# Side-chain changes in an antibody Fv against a HIRAN domain-containing protein

The starting design was an antibody Fv, with heavy and light variable domains, set against mostly loop residues of a HIRAN domain-containing protein from Hydrogenophilales. All structures and outcomes here came from prediction, and none from an assay.

Target sequence: MIRRDFIKNIASLLGLGALPVAVQAREAATRRHLIQQCPLAGFQYHEGEALWSQMSAGNRLELIREPANPFDANAIRIDWNGHKLGYIPRIQNQAAARLLDEGTRLEARIGRLETHSNPWNRMEVEVWLVV

Starting design: VH: QVQLQQSGPGLVKPSGTLSLTCAVSGASISDSSWWSWVRQSPGRGLEWIGGIYSSGNAYYSPSLKSRVTMSVDQPKNQFSLHLTSVTAADTAVYYCARLEYDSAYWGQGTLVTVSS VL: DIQLTQSPSSLSVSVGDRVTITCRASQAIDYSLAWYQQKPGKAPKLLLYAADKLQSGVPSRFSGSGSGTDFTLTISSLQPEDFATYYCQHDDLGSFFGGGTKVEIK

In silico complex, binder last:
């Protein structure tokens, strides 16, 4: 791999002042992978309308498991700054719910945010795997 | 389980005020949910009256807007409907409801008759 | 305002029949449409959400289709417990309902 060869070559050249700790520190660097994009379900029924002017694309969202939900044991609630906005859609939540229940670190963010007459088109949720 | 229990008088005089209350159990009304009233005239379809967020922000059907108010009582875990200047046309079964994108909870219904 | 037009207003059918009910929205609502069943003296019961997604506990003989403005509820083989009135509903704050379709025994 080109990057591995570059690191080996730099280590060889940097015998005159190398920063081998910086190379090793990159092995622990956190990586984020987008694993899901979906609409926010139920936007019209929660606090999002009242908070609209305060939210922007890229803002962090909270993923909250609701395993006791009587209609969906895989329910994942979406909050913004402690305020409920809605849910990951039931037909799209199984994988994320299993990952969360197994202790996998997932992060969510506002993807697209649009004024729209159809509540399903107002907010897109991004789900990121953190490794 | 979430349950909605309605209360209020079933007989109201013309030009009076219809007042109904919906008590919520199994969930907190402060959970930022949408709380609605819907009515159904005898032998007729369902008509949305209005809804209120747990914050107290309310939206009403355009046809009823001038006569309707709704409120939330968070300490009592209740929300209420008031419809003023009633006529015989307001005789209906009134339902409270908690709506979500993939589920709904309904009260038991209250027949309200407007009659002298 | 979204107006929903249901047809037919009533059906006279037999157990085992295939039943089709339609709902037309006055403007595009994509898949923001629910179907409710109501029996006499009872509150409405949600059957389908998002046009074609079955609610928990609803038999698979119920199905929905459509997007945009034209929607259909189908009962593939009517059962005795399916005699009821059916409503479409735009799934938004206004909660606008169709006029209903009464399914009656022939």

Numbering runs sequentially along each chain rather than following an antibody scheme, and binder residues are marked heavy or light.

Heavy Trp34, Tyr53 and Leu99, with light Asp91 and Leu93, gathered around target Tyr45. In the third heavy-chain loop, Glu100 met target His46 and Tyr87, Tyr101 lay against target Ala41, Gly42, Tyr87 and Trp120, and Asp102 paired with target Arg90. Target Phe71 touched both chains, while the first light-chain loop reached target Asn118. This design was the first parent sequence, meaning the best so far, against which a variant was judged.

## Heavy leucine 99 to tyrosine, heavy tyrosine 101 to aspartate, light aspartate 91 to leucine

These changes probably impaired binding severely, according to the prediction, and were dropped. No reliable complex emerged. Heavy Tyr101 had supplied a broad ring and a hydrogen bond to the target Arg90 backbone, while light Asp91 had hydrogen-bonded to target Gln44 and Tyr45. Either loss could have mattered, as could extra bulk at heavy 99.

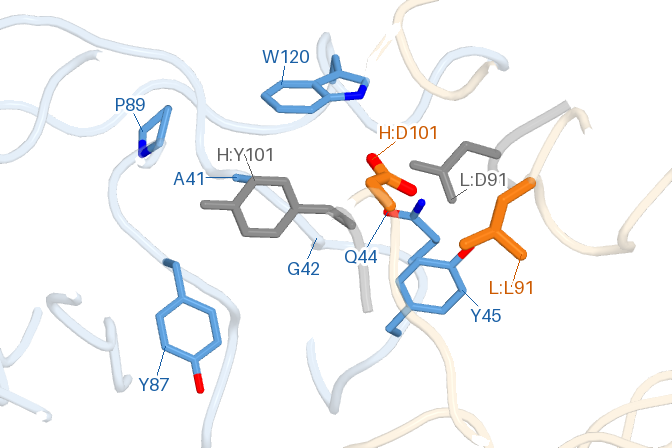
Heavy tyrosine 101 to aspartate and light aspartate 91 to leucine, overlaid on the parent pose near target Tyr45, Tyr87 and Trp120, with old side chains gray, new ones orange and target residues blue. The close-ups each come from a single predicted structure, whose polar contacts are dashed; the discussion ignores those that don't recur across predictions.

## Heavy tyrosine 101 to leucine

With this change alone, the predicted hold on the target loosened drastically, and the parent sequence stayed. The variant could not be placed with confidence. Leucine is hydrophobic but shorter than tyrosine, with neither a flat ring nor a hydroxyl, so hydrophobicity alone apparently did not satisfy the site beside target Tyr87 and Trp120.

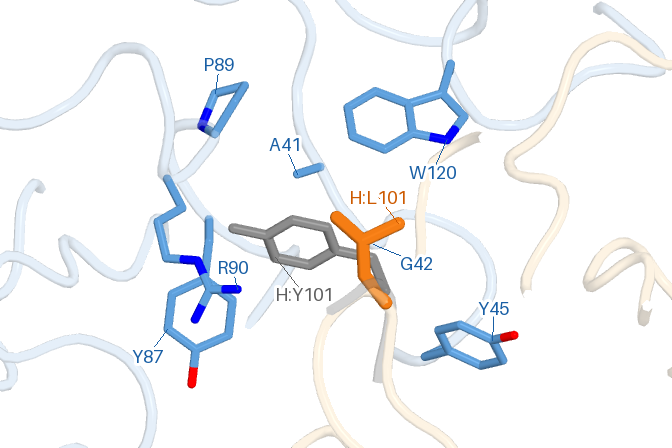
Heavy tyrosine 101 to leucine, overlaid on the parent pose among target Ala41, Gly42, Tyr87, Arg90 and Trp120.

## Heavy tyrosine 53 to phenylalanine, heavy leucine 99 to phenylalanine, heavy aspartate 102 to asparagine

Think of this set as an upgrade to predicted binding; it became the parent sequence. Heavy Phe53 gave up a hydrogen bond to the target Gln44 backbone but stayed against Tyr45 and His46 and also reached Glu47. Heavy Phe99 now offered target Tyr45 a ring. Heavy Asn102 only grazed the target, losing the salt bridge to Arg90, and light Tyr49 also let go of that arginine.

New hydrogen bonds joined heavy Ser55 to target Glu47 and the light Asp92 backbone to target Tyr45. Aromatic packing may have outweighed the losses, but no single change could be credited.

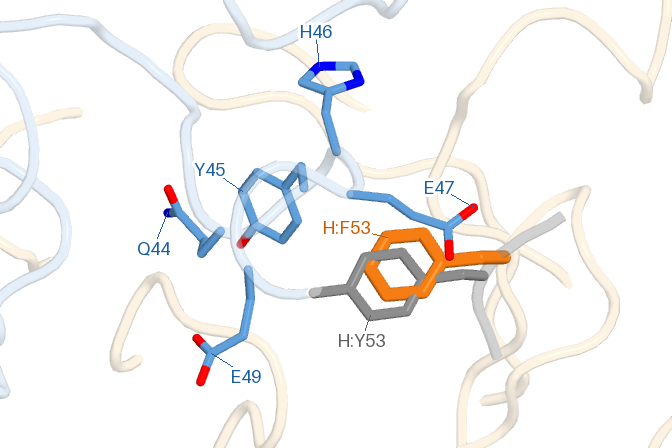
Heavy tyrosine 53 to phenylalanine beside target Gln44, Tyr45, His46 and Glu47.

## Heavy tryptophan 34 to phenylalanine

This change yielded a binder predicted to grip more firmly than the parent sequence, and it was carried forward. The smaller ring still rested on target Tyr45, and the two residues now shared a backbone-to-backbone hydrogen bond, perhaps because less bulk allowed a closer approach. Light Asp92 traded its hydrogen bond to target Tyr45 for a salt bridge with target Arg122.

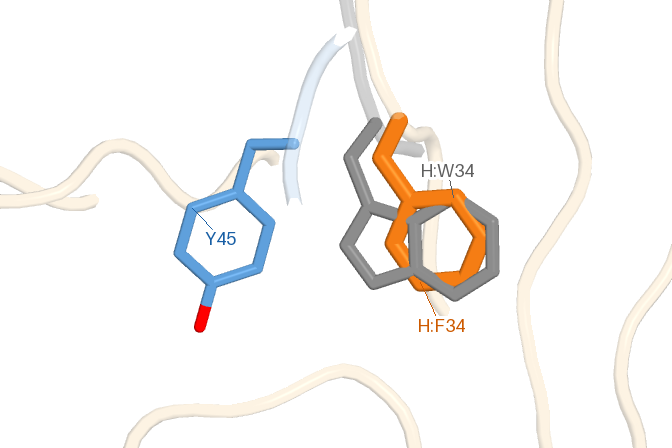
Heavy tryptophan 34 to phenylalanine beside target Tyr45.

## Heavy serine 32 to lysine, heavy glutamate 100 to aspartate, heavy tyrosine 101 to leucine

Modelled with the target, this variant seemed a far weaker binder and was set aside. It had no dependable pose. Leucine at heavy 101 had already been very damaging alone and could explain the result, masking any effect of the other changes near target His46.

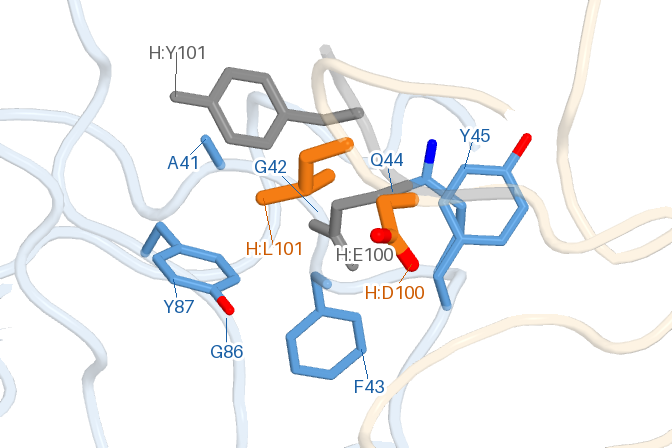
Heavy tyrosine 101 to leucine and glutamate 100 to aspartate, overlaid on the parent pose near target Gly42, Tyr45 and Tyr87.

## Heavy glutamate 100 to valine, heavy tyrosine 101 to isoleucine, light lysine 53 to valine

The calculations indicated that these changes strongly disfavored complex formation, so they were discarded. The pose became uncertain. Valine could not reproduce the side-chain hydrogen bonding available to heavy Glu100 at target His46, and isoleucine lacked the reach of heavy Tyr101. Shortening light Lys53 may also have cost its contact with target Ile91.

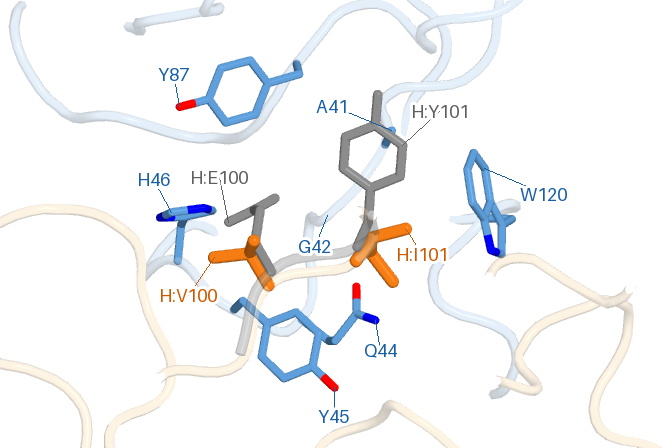
Heavy tyrosine 101 to isoleucine and glutamate 100 to valine, overlaid on the parent pose near target His46, Tyr87 and Trp120.

## Heavy phenylalanine 53 to isoleucine

This change probably impaired binding in the model and was not kept. Phenylalanine had spanned target Tyr45, His46 and Glu47, whereas isoleucine touched only His46. Hydrogen bonds from heavy Ser55 and Asn57 to target Glu47 disappeared, as did the backbone bond of heavy Phe34. A broad ring here seemed to help seat its neighbors.

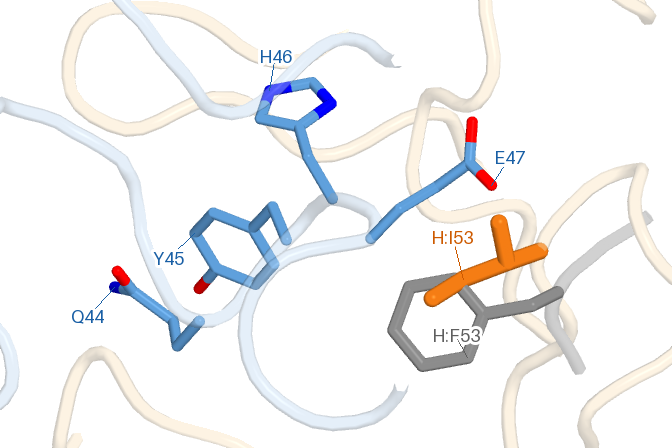
Heavy phenylalanine 53 to isoleucine beside target Tyr45, His46 and Glu47.

## Heavy asparagine 57 to leucine, heavy tyrosine 101 to lysine, heavy tyrosine 105 to serine

With these changes, the computed hold loosened greatly, and the parent sequence remained. No convincing arrangement was found. The changes removed an amide that had bonded to target Glu47, put a positive charge in the largely nonpolar site near target Trp120, and took a ring away from target Phe71. Their separate costs were unknown.

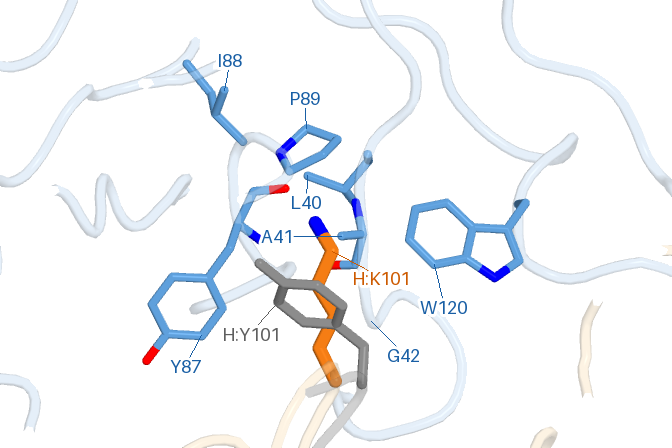
Heavy tyrosine 101 to lysine, overlaid on the parent pose near target Ala41, Tyr87 and Trp120.

## Heavy serine 103 to aspartate

This change amounted to a downgrade in predicted binding and was left behind. Aspartate still touched target Phe71, but a carboxylate is a poor partner for an aromatic face, and the interface appeared to shift. Hydrogen bonds were lost from heavy Phe34, light Ser32 and light Leu54 to target Tyr45, Asn118 and Arg90, respectively. New contacts with target Lys84, Asn118 and Asn121 evidently did not compensate.

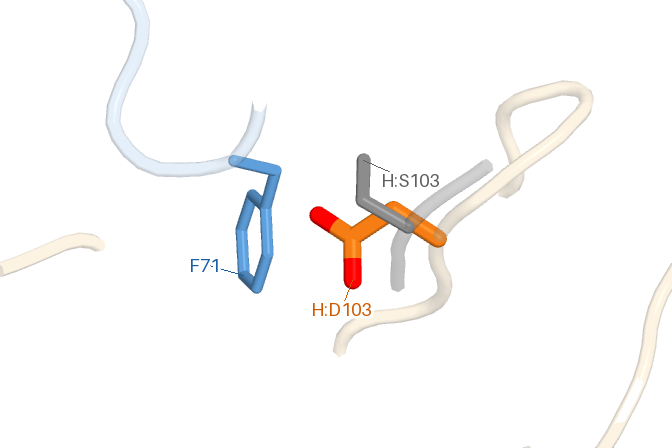
Heavy serine 103 to aspartate beside target Phe71.

## Heavy serine 55 to threonine, heavy tyrosine 101 to phenylalanine, light lysine 53 to arginine

These changes yielded a binder expected to grip far less firmly than the parent sequence, which was retained. Although each was conservative, the complex was no longer predicted reliably. Heavy Phe101 lacked the hydroxyl that presumably bonded to the target Arg90 backbone. That was a plausible cause, but added bulk at heavy 55, by target Glu47, or light 53, by target Ile91, could have contributed.

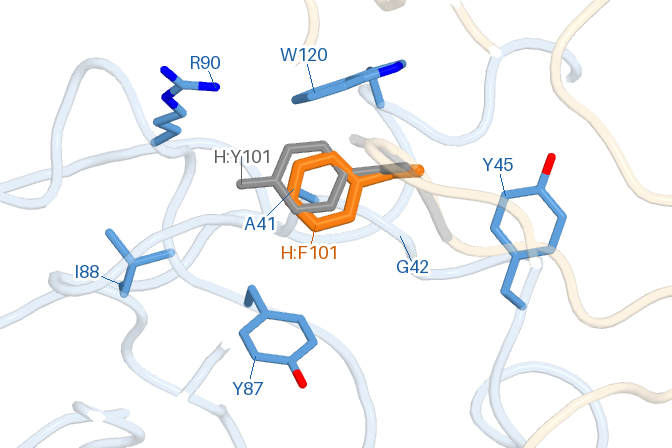
Heavy tyrosine 101 to phenylalanine among target Tyr87, Arg90 and Trp120.

## Heavy serine 32 to tyrosine, heavy tyrosine 59 to arginine, heavy glutamate 100 to aspartate

In the modelled complex, this variant seemed a weaker binder, and it was not adopted. Heavy Tyr32 kept the backbone bond to target His46 and added packing against Glu47, His83 and Lys84. Heavy Arg59 formed a new salt bridge with target Glu49. However, the shorter heavy Asp100 held target His46 without reaching Tyr87, and heavy Phe53 and Asn57 lost target Glu47. The peripheral gains apparently did not repay these losses.

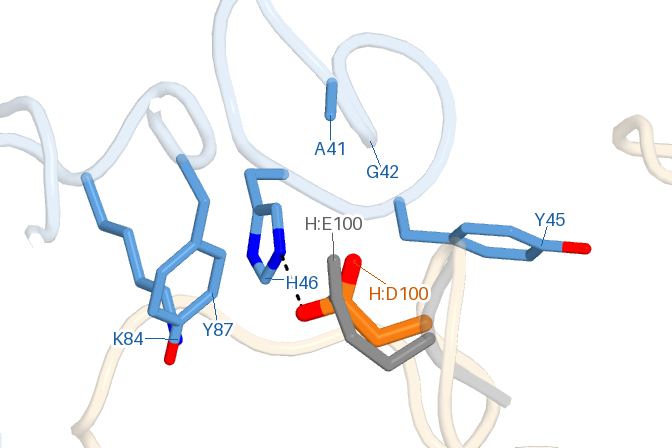
Heavy glutamate 100 to aspartate near target His46, Lys84 and Tyr87.

## Light leucine 54 to valine

The calculations indicated that this change was roughly neutral toward complex formation, and leucine stayed. Both residues bonded to target Arg90 through their backbone, which may explain why the side chain mattered little. Light Gln55 gained a hydrogen bond to that arginine, while light Leu93 lost contact with target Gln44.

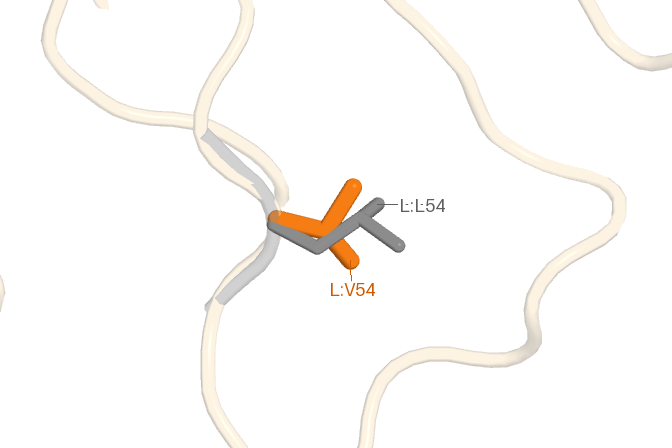
Light leucine 54 to valine, with no target residue close enough to be drawn.

## Heavy phenylalanine 34 to glycine, heavy glutamate 100 to valine, light leucine 93 to proline

These changes probably impaired binding greatly, as modelled, and were dropped. No trustworthy pose remained, even with heavy Tyr101 intact. Glycine removed a ring from target Tyr45, valine removed the carboxylate facing target His46, and proline may have distorted the light loop beside target Gln44 and Tyr45.

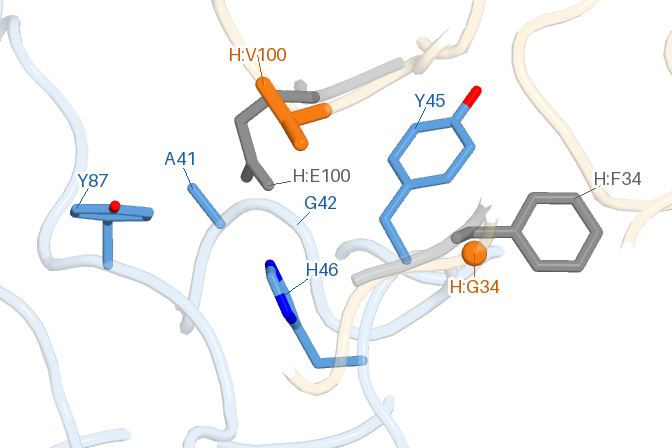
Heavy glutamate 100 to valine and phenylalanine 34 to glycine, overlaid on the parent pose near target Tyr45, His46 and Tyr87.

## Heavy serine 55 to tryptophan, heavy serine 103 to glycine, light aspartate 91 to lysine

With these changes, the predicted hold loosened sharply, and none was kept. The variant's placement was uncertain. Tryptophan may have crowded target Glu47, and glycine left no side chain for target Phe71. Lysine reversed the charge where light Asp91 had bonded to target Tyr45. Any of these could have been responsible.

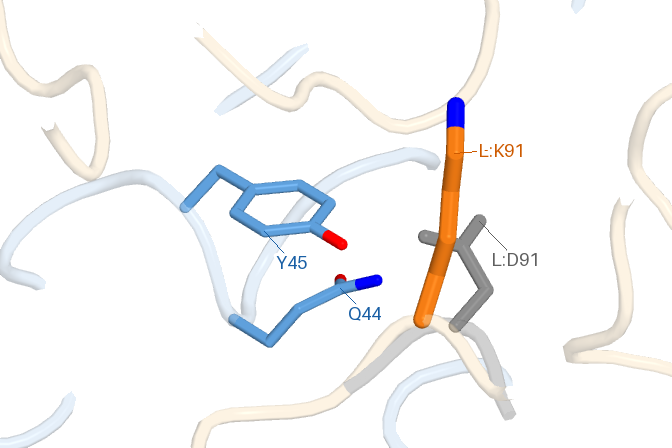
Light aspartate 91 to lysine, overlaid on the parent pose beside target Gln44 and Tyr45.

## Heavy tyrosine 105 to phenylalanine

Think of this change as about neutral for predicted binding; the parent sequence kept its tyrosine. Either ring lay against target Phe71, suggesting that the hydroxyl contributed little here.

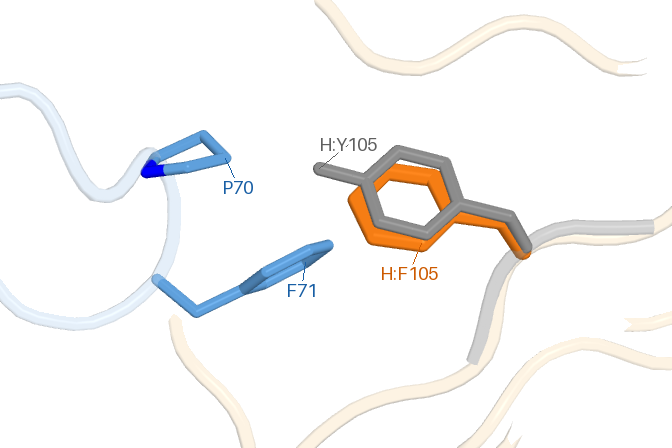
Heavy tyrosine 105 to phenylalanine beside target Pro70 and Phe71.

## The final design and what the target wants

The best design carried four heavy-chain changes: tryptophan 34, tyrosine 53 and leucine 99 each to phenylalanine, and aspartate 102 to asparagine. Its interface was modelled with confidence, and its predicted binding was far better than that of the starting design.

Final design: VH: QVQLQQSGPGLVKPSGTLSLTCAVSGASISDSSFWSWVRQSPGRGLEWIGGIFSSGNAYYSPSLKSRVTMSVDQPKNQFSLHLTSVTAADTAVYYCARFEYNSAYWGQGTLVTVSS VL: DIQLTQSPSSLSVSVGDRVTITCRASQAIDYSLAWYQQKPGKAPKLLLYAADKLQSGVPSRFSGSGSGTDFTLTISSLQPEDFATYYCQHDDLGSFFGGGTKVEIK

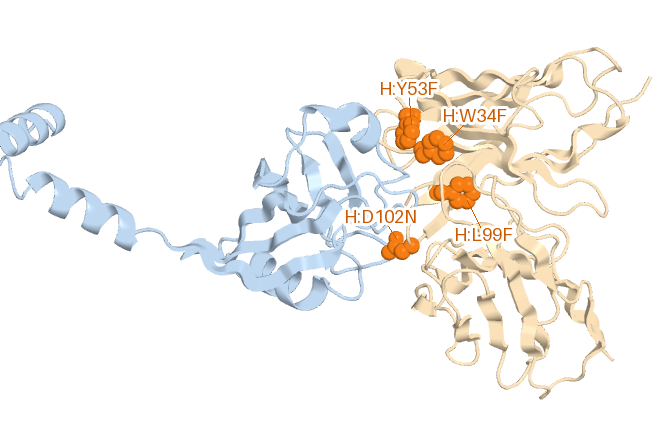
The final complex, with the target pale blue, the binder pale orange and the changed side chains as orange spheres.

The predictions favored aromatic rings around target Tyr45. Phenylalanine outperformed tryptophan at heavy 34 and isoleucine at heavy 53, while its value at heavy 99 was never isolated. They also favored keeping tyrosine at heavy 101, packed against target Tyr87 and Trp120 and bonded to the Arg90 backbone. Every variant that replaced it fared far worse, although only leucine was tested alone.

On evidence from combined changes, the preferred polar partners were heavy Glu100 for target His46 and Tyr87, heavy Ser55 and Asn57 for target Glu47, and light Asp91 for target Gln44 and Tyr45. Target Phe71 suited a small neutral residue at heavy 103 and either tyrosine or phenylalanine at heavy 105. The predictions argued against a negative charge at heavy 103, against aliphatic replacements for the rings at heavy 53 and 101, and against gaining peripheral contacts at the expense of those around target Tyr45, His46 and Glu47.